Nanobody design against a Silvibacterium acyl carrier protein

The target was acyl carrier protein from Silvibacterium: MKDERNDTSEAEVMTYVKQQLGAVIGDPELLSTEITMDTTFNRDLELESIEFVALASRLRSKFGDRVNFVEFLATKNVDEVVSLTVGDVVRYVEICLRDEAMQEGAA

The starting binder was a nanobody (VHH): QVQLQESGGGLVQPGGSLRLSCAASGLDFELNAMGWFRQAPGKEREFVAMILVLIGKTDYADSVKGRFTISRDNGKNTVYLQMDSLKPEDTAVYYCAANPNFFRGLSRPDNYDSWGQGTQVTVSS

The site combined the target's Phe41 to Val53 stretch with the mostly helical region from Val70 to Leu84. The binder's CDR1 met target Ile50, CDR2 lay along the second region, and CDR3 bridged both. Numbering is sequential along each chain rather than by an antibody scheme, and every mutation was in the binder. All structures and binding effects here were computed, not measured.

Round 1 tried Gly105→Ala in CDR3, where the glycine grazed target Val82. Predicted affinity turned out about unchanged, and the starting design remained the parent. Alanine found no lasting contact, so its methyl group probably added nothing.

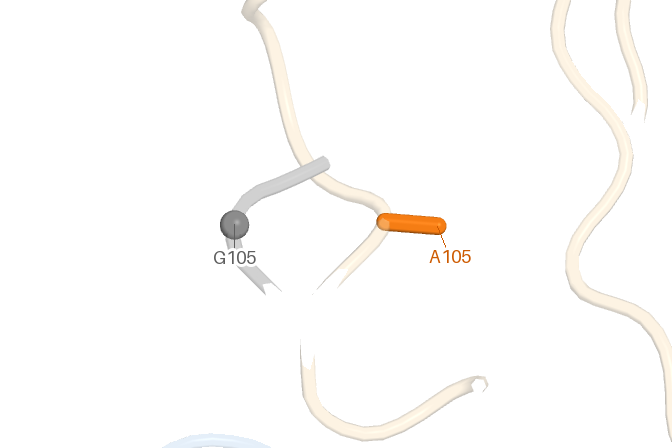
Gly105→Ala with the parent laid onto the new pose, old residue gray and new orange; target residues, blue in these close-ups, are too distant to appear. The close-ups each come from a single predicted structure, whose polar contacts are dashed; some don't hold up in repeat predictions, and the text doesn't count them.

Round 2 made Pro100→Asn at a CDR3 residue that brushed target Ser49. It seemed binding-neutral in the prediction and was not kept. Asparagine stayed equally peripheral, and a new contact between binder Leu31 and target Ser49 brought no evident benefit.

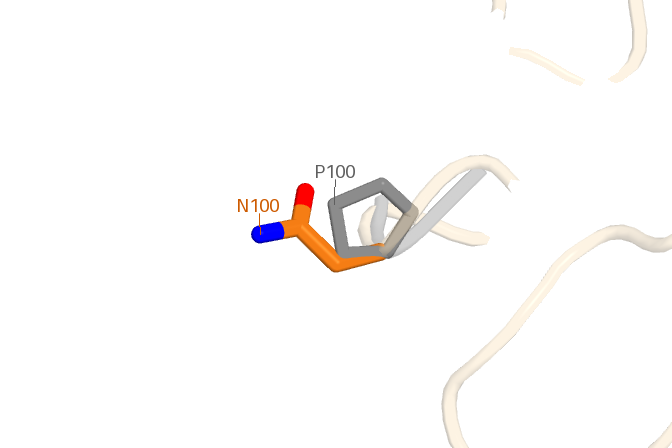
Pro100→Asn, with no target residue near enough to draw.

Round 3 paired Leu54→Thr with Phe103→Leu. Leu54 in CDR2 had rested on target Val70. Phe103 in CDR3 had sat among target Phe41, Asn42, Leu47, Phe52, Val81 and Leu84, its backbone hydrogen-bonded to Asn42. The model suggested far lower affinity, and the pair was dropped. No reliable pose emerged. Both mutations removed nonpolar surface, but their effects could not be separated.

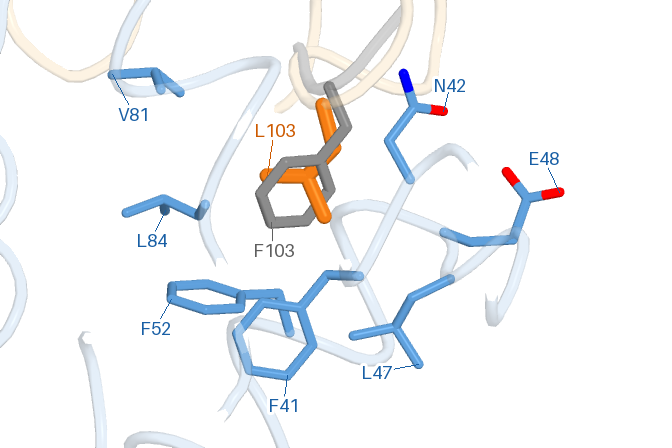
Phe103→Leu among target Phe41, Leu47, Phe52, Val81 and Leu84.

Round 4 changed that pocket residue alone, with Phe103→His. This appeared to compromise predicted binding severely and was discarded. Histidine stayed against target Asn42 and Leu47 and bonded to the Leu47 backbone, but lost the rest of the pocket. Binder Asn101 and Leu106 also lost contacts. The smaller, polar ring probably suited this hydrophobic hollow poorly.

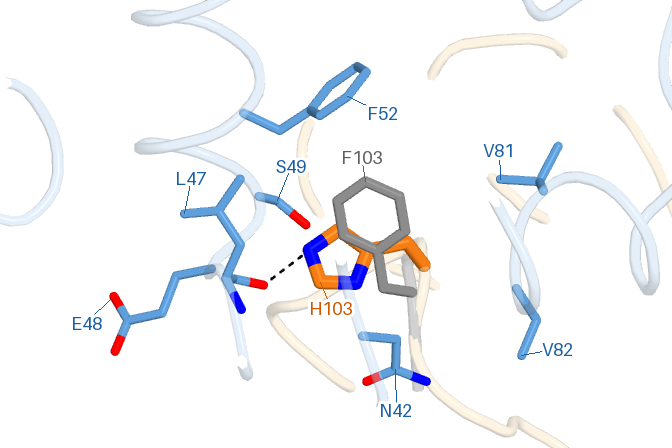
Phe103→His beside target Asn42, Leu47, Phe52 and Val81.

Round 5 tried Asp110→Glu at a CDR3 position with no persistent target contact. Computed affinity came out much the same, so the parent stood. Glutamate kept the charge and likewise stayed off the target.

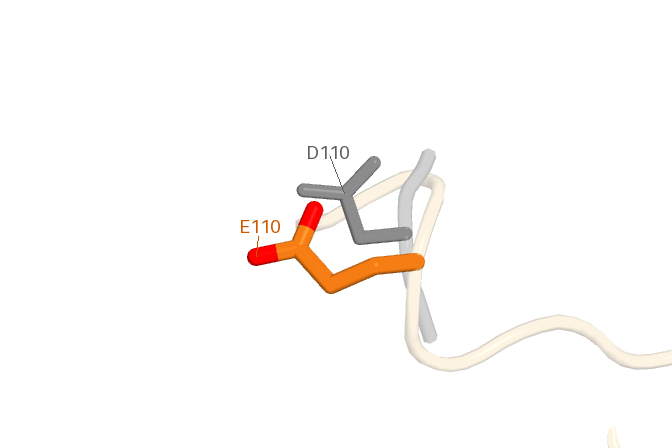
Asp110→Glu, with no target residue in range.

Round 6 combined Asn101→Met and Phe102→Asn in CDR3. Asn101 had bonded to the target's Leu47 backbone and leaned on its Glu48. Phe102 had touched target Ser49, Leu73 and Val81, with a backbone hydrogen bond to Ser49. The pair seemed to hurt modelled binding badly and was set aside. The binder could not be placed with confidence; losing a polar group, an aromatic ring or both may have been responsible.

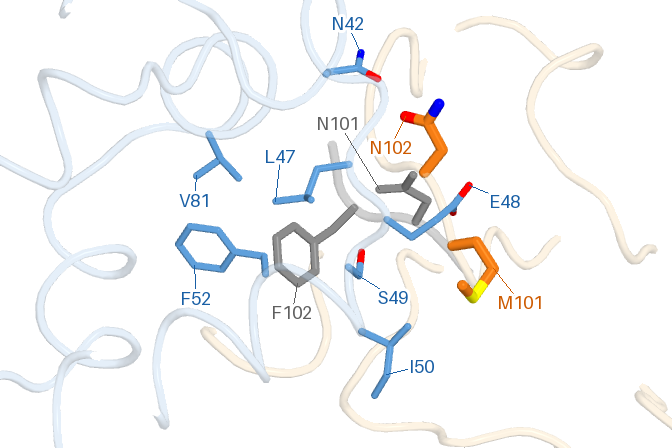
Asn101→Met and Phe102→Asn, laid onto the parent's pose near target Leu47, Glu48, Ser49 and Val81.

Round 7 replaced the same residues with Asn101→Ser and Phe102→Pro. The model put affinity far below that of the parent, which stayed. There was no dependable pose to inspect. Proline removes the aromatic ring and the backbone NH, a plausible cause that this pair did not isolate.

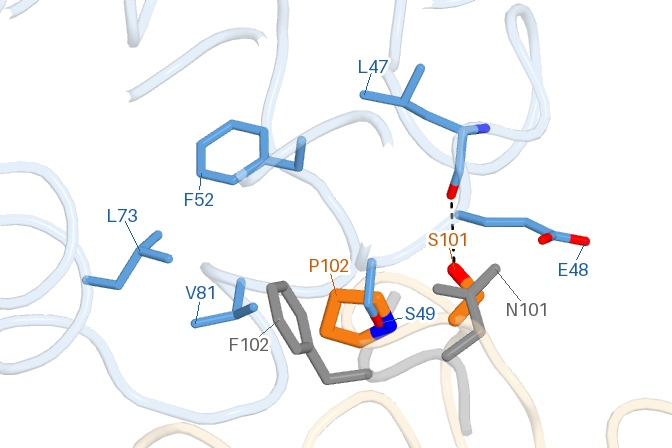
Asn101→Ser and Phe102→Pro near target Leu47, Ser49 and Leu73.

Round 8 returned to the glycine near target Val82 with Gly105→Asn. It appeared to weaken predicted binding and was rejected. Asparagine gained no stable contact, and binder Leu106 left target Val82. Since alanine had been tolerated, the larger polar side chain may have disturbed the loop.

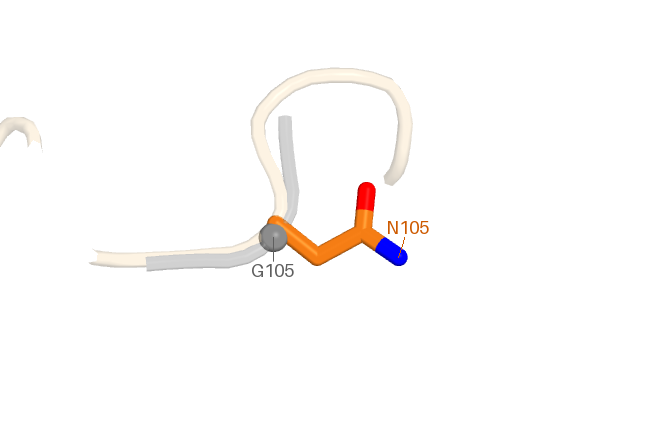
Gly105→Asn, with no target residue close enough to show.

Round 9 joined Leu52→Gln in CDR2 with Arg104→Val in CDR3. Leu52 had lain against target Val78 and Val81, while Arg104 skimmed target Asn42, Glu48 and Val82. Predicted affinity turned out far lower, and neither was kept. The pose was uncertain. A polar amide facing valines was a likely liability, although losing the arginine could also have mattered.

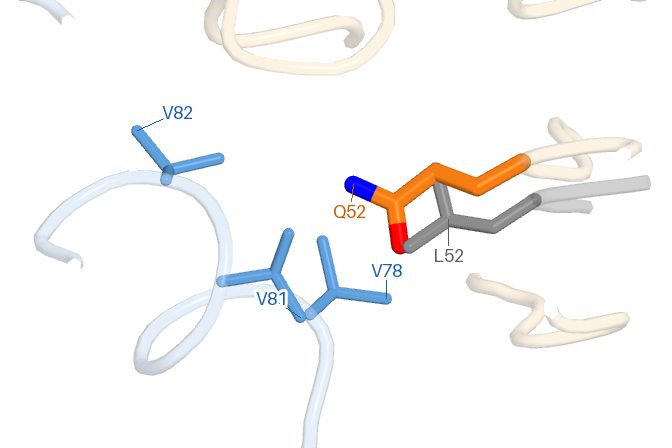
Leu52→Gln beside target Val78, Val81 and Val82.

Round 10 tried Leu52→Ile against the same target Val78 and Val81. The model suggested higher affinity, and this became the parent. Isoleucine held only Val81 in this pose, binder Leu31 gained target Val53, and binder Leu106 lost target Val82. The branched, still nonpolar side chain may have adjusted the binder's seating, though the contacts did not clearly explain the gain.

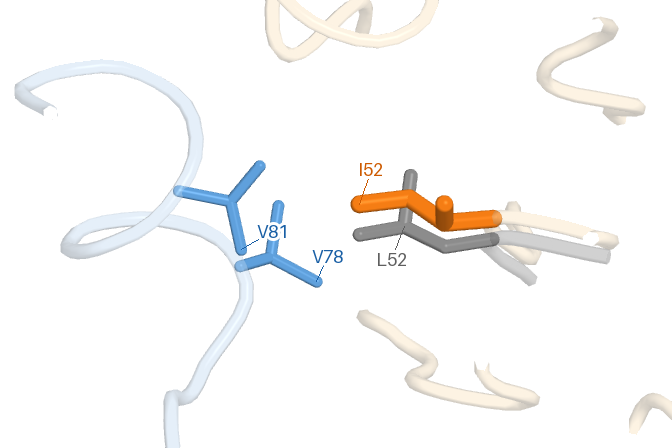
Leu52→Ile beside target Val78 and Val81.

Round 11 combined Pro100→Asn and Asn101→Ser. In the parent, Pro100 brushed target Ser49, while Asn101 touched target Glu48 and hydrogen-bonded to target Leu47 and Ser49. The pair appeared to boost predicted binding and was carried forward. The Asn100 backbone now bonded to target Ser49, including main chain to main chain, and Ser101 kept the Leu47 bond. Binder Leu31 and Phe102 lost target Val53 and Val81, respectively. Replacing proline frees a backbone NH, but that had been neutral in round 2, so the smaller neighbour may have helped it reach the target.

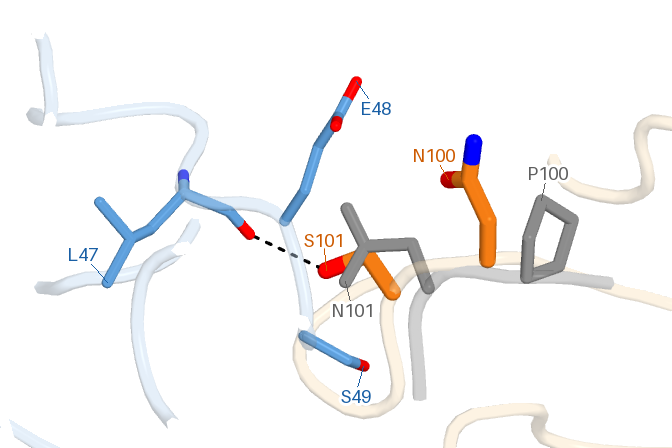
Pro100→Asn and Asn101→Ser along target Leu47, Glu48 and Ser49.

Round 12 made Lys57→Tyr and Arg104→Phe. Lys57 in CDR2 had bonded to the backbone of target Ala74 and Lys76, and Arg104 had lightly met target Asn42 and Val82. The pair seemed to hurt computed binding greatly and was dropped. No trustworthy pose resulted. Removing positive charges near an acidic surface may have been costly, but neither mutation was tested alone.

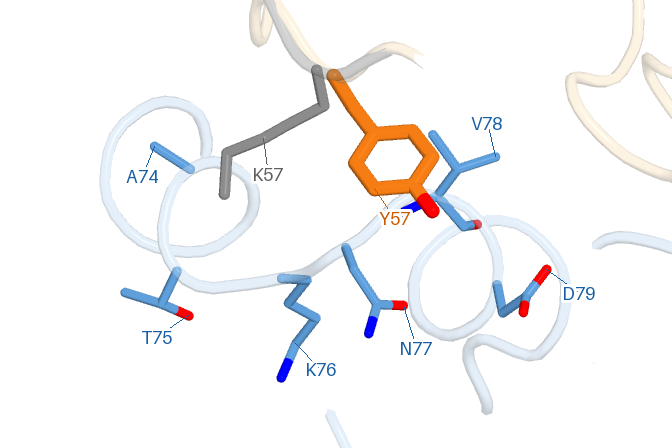
Lys57→Tyr, laid onto the parent's pose near target Ala74, Lys76 and Asp79.

Round 13 put Phe103→Tyr into the pocket lined by target Phe41, Leu47, Phe52 and Leu84. The model suggested much lower affinity, so phenylalanine stayed. Tyrosine retained most contacts, exchanged target Leu84 for Val82, and bonded to the backbone of target Leu47 and Glu48. Those bonds probably failed to repay the cost of accommodating a hydroxyl.

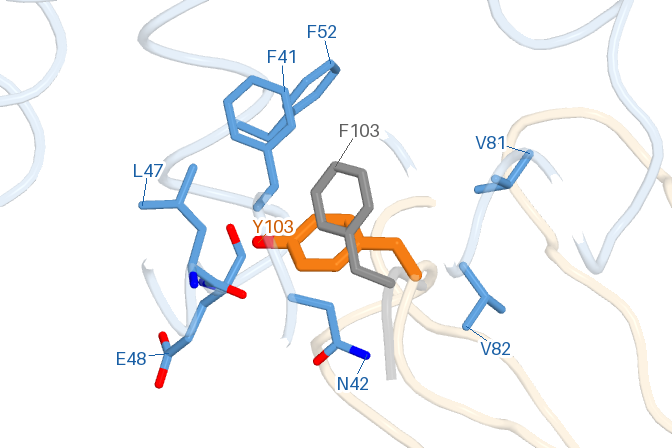
Phe103→Tyr among target Phe41, Leu47, Glu48, Phe52 and Val82.

Round 14 paired Lys57→Tyr with Phe103→Gln, changing the lysine bonded to target Ala74 and Lys76 along with the pocket ring. Predicted binding appeared severely compromised, and the parent was retained. The binder adopted a different pose, with Tyr57 just reaching target Ser49 and Gln103 just reaching target Ile50. Loss of the hydrophobic anchor could have sufficed, though Tyr57 may have contributed.

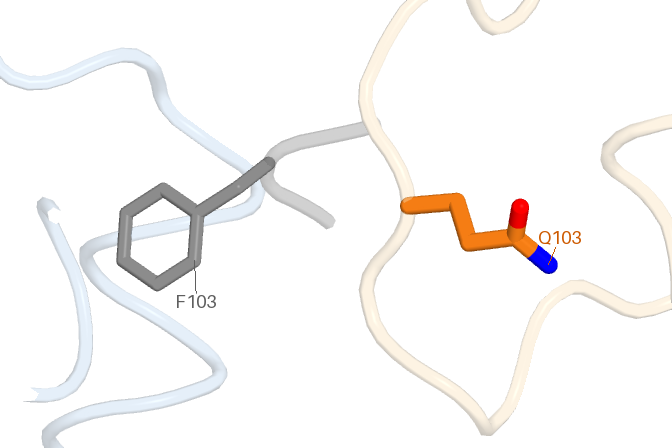
Phe103→Gln with the parent laid onto the new pose and no target residue in range.

Round 15 tried Phe102→Tyr, whose ring in this parent met target Ser49, Phe52 and Leu73. Predicted affinity turned out about level, and the mutation was not adopted. Tyrosine kept only the contact and backbone bond with target Ser49. The contacts did not explain why losing the others cost so little.

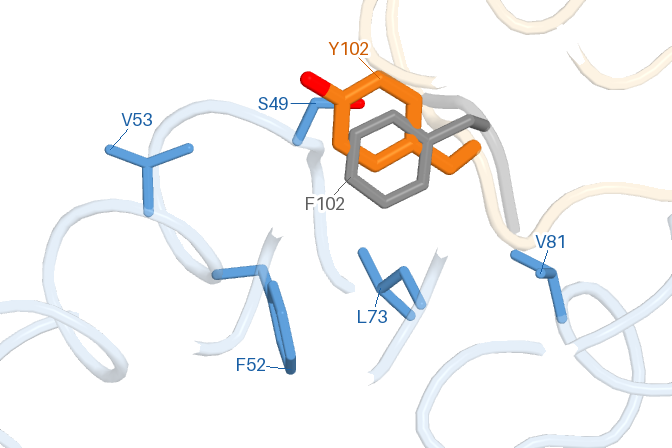
Phe102→Tyr near target Ser49, Phe52 and Leu73.

Round 16 replaced the same ring with Phe102→Trp. This seemed to help modelled binding and gave the new parent. Tryptophan kept the backbone bond and touched target Ser49 and Leu73, though not Phe52, while binder Leu31 gained target Ser49. The broader ring plausibly covered this surface better.

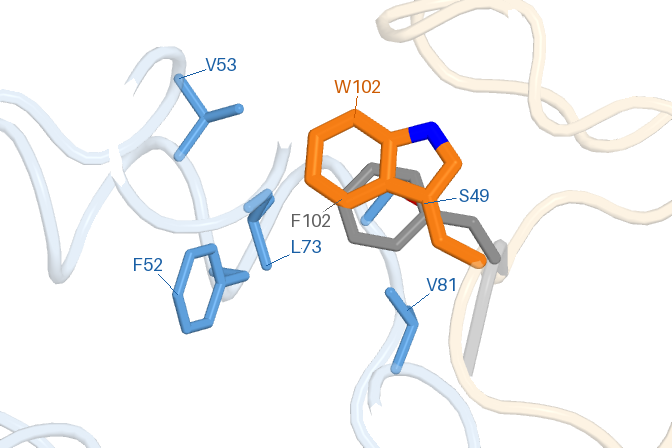
Phe102→Trp near target Ser49, Phe52 and Leu73.

Round 17 made the reversion Ser101→Asn, where serine had bonded to the target's Leu47 backbone and touched its Glu48. The model suggested far lower affinity, so serine stayed. Asparagine bonded to the target's Ser49 backbone instead. Binder Leu31 lost target Ser49 and binder Ile52 lost target Val78, which it touched in this parent, while other CDR1 and CDR2 contacts formed. Between Asn100 and Trp102, the longer side chain probably shifted the fit.

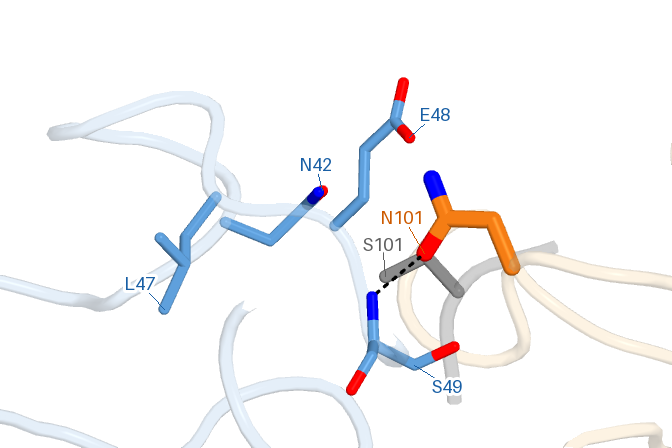
Ser101→Asn beside target Leu47, Glu48 and Ser49.

Round 18 tried Phe103→Trp in the pocket bounded by target Phe41, Phe52, Val81 and Leu84. It appeared to compromise predicted binding heavily and was rejected. Tryptophan kept the pocket contacts and added target Glu48 and a bond to the Leu47 backbone, but binder Lys57 lost its bond to target Lys76 amid other CDR1 and CDR2 shifts. The ring was probably too bulky to sit without displacing the binder.

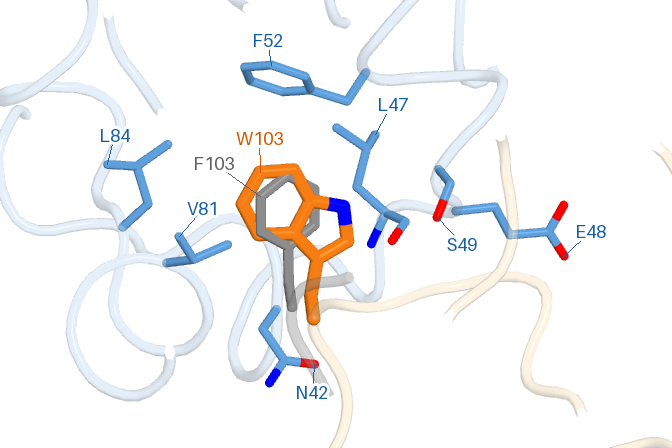
Phe103→Trp among target Leu47, Glu48, Phe52, Val81 and Leu84.

The best design came from round 16 and carried Leu52→Ile, Pro100→Asn, Asn101→Ser and Phe102→Trp. It had a confidently modelled interface and was predicted to bind far better than the start.

Its sequence was: QVQLQESGGGLVQPGGSLRLSCAASGLDFELNAMGWFRQAPGKEREFVAMIIVLIGKTDYADSVKGRFTISRDNGKNTVYLQMDSLKPEDTAVYYCAANNSWFRGLSRPDNYDSWGQGTQVTVSS

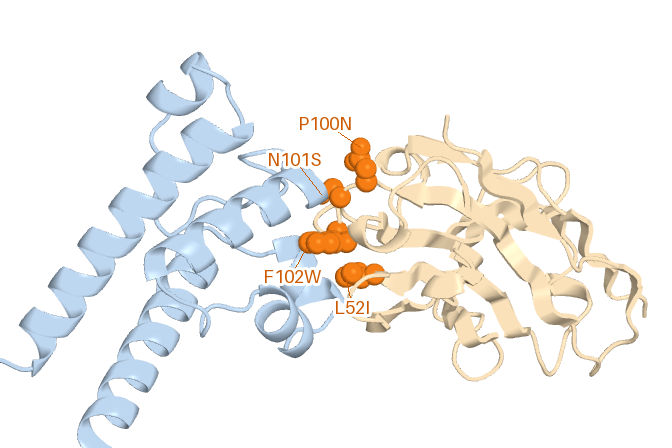
The whole final complex, with the target pale blue, the binder pale orange and the side chains that differ from the start as orange spheres.

Above all, the predictions favored phenylalanine at binder position 103, in the hydrophobic pocket around target Phe41, Leu47 and Phe52. Histidine, tyrosine and tryptophan each fared far worse there despite new hydrogen bonds. Position 102 accepted a range of aromatic rings, with tryptophan preferred against target Ser49 and Leu73. Along target Leu47 to Ser49, the favored arrangement was a small serine at 101 beside an Asn100 whose backbone could hydrogen-bond.

In CDR2, the predictions favored nonpolar isoleucine at 52, facing target Val78 and Val81. Binder Leu54, Lys57 and Arg104 were changed only in pairs, so keeping them was prudent but unproven. The mutations tried at 105 and 110 offered no gain. The changes to avoid were any tested replacement of Phe103, asparagine at 105 or at 101 in the final loop, and, less certainly, a polar residue at 52 or a nonaromatic one at 102.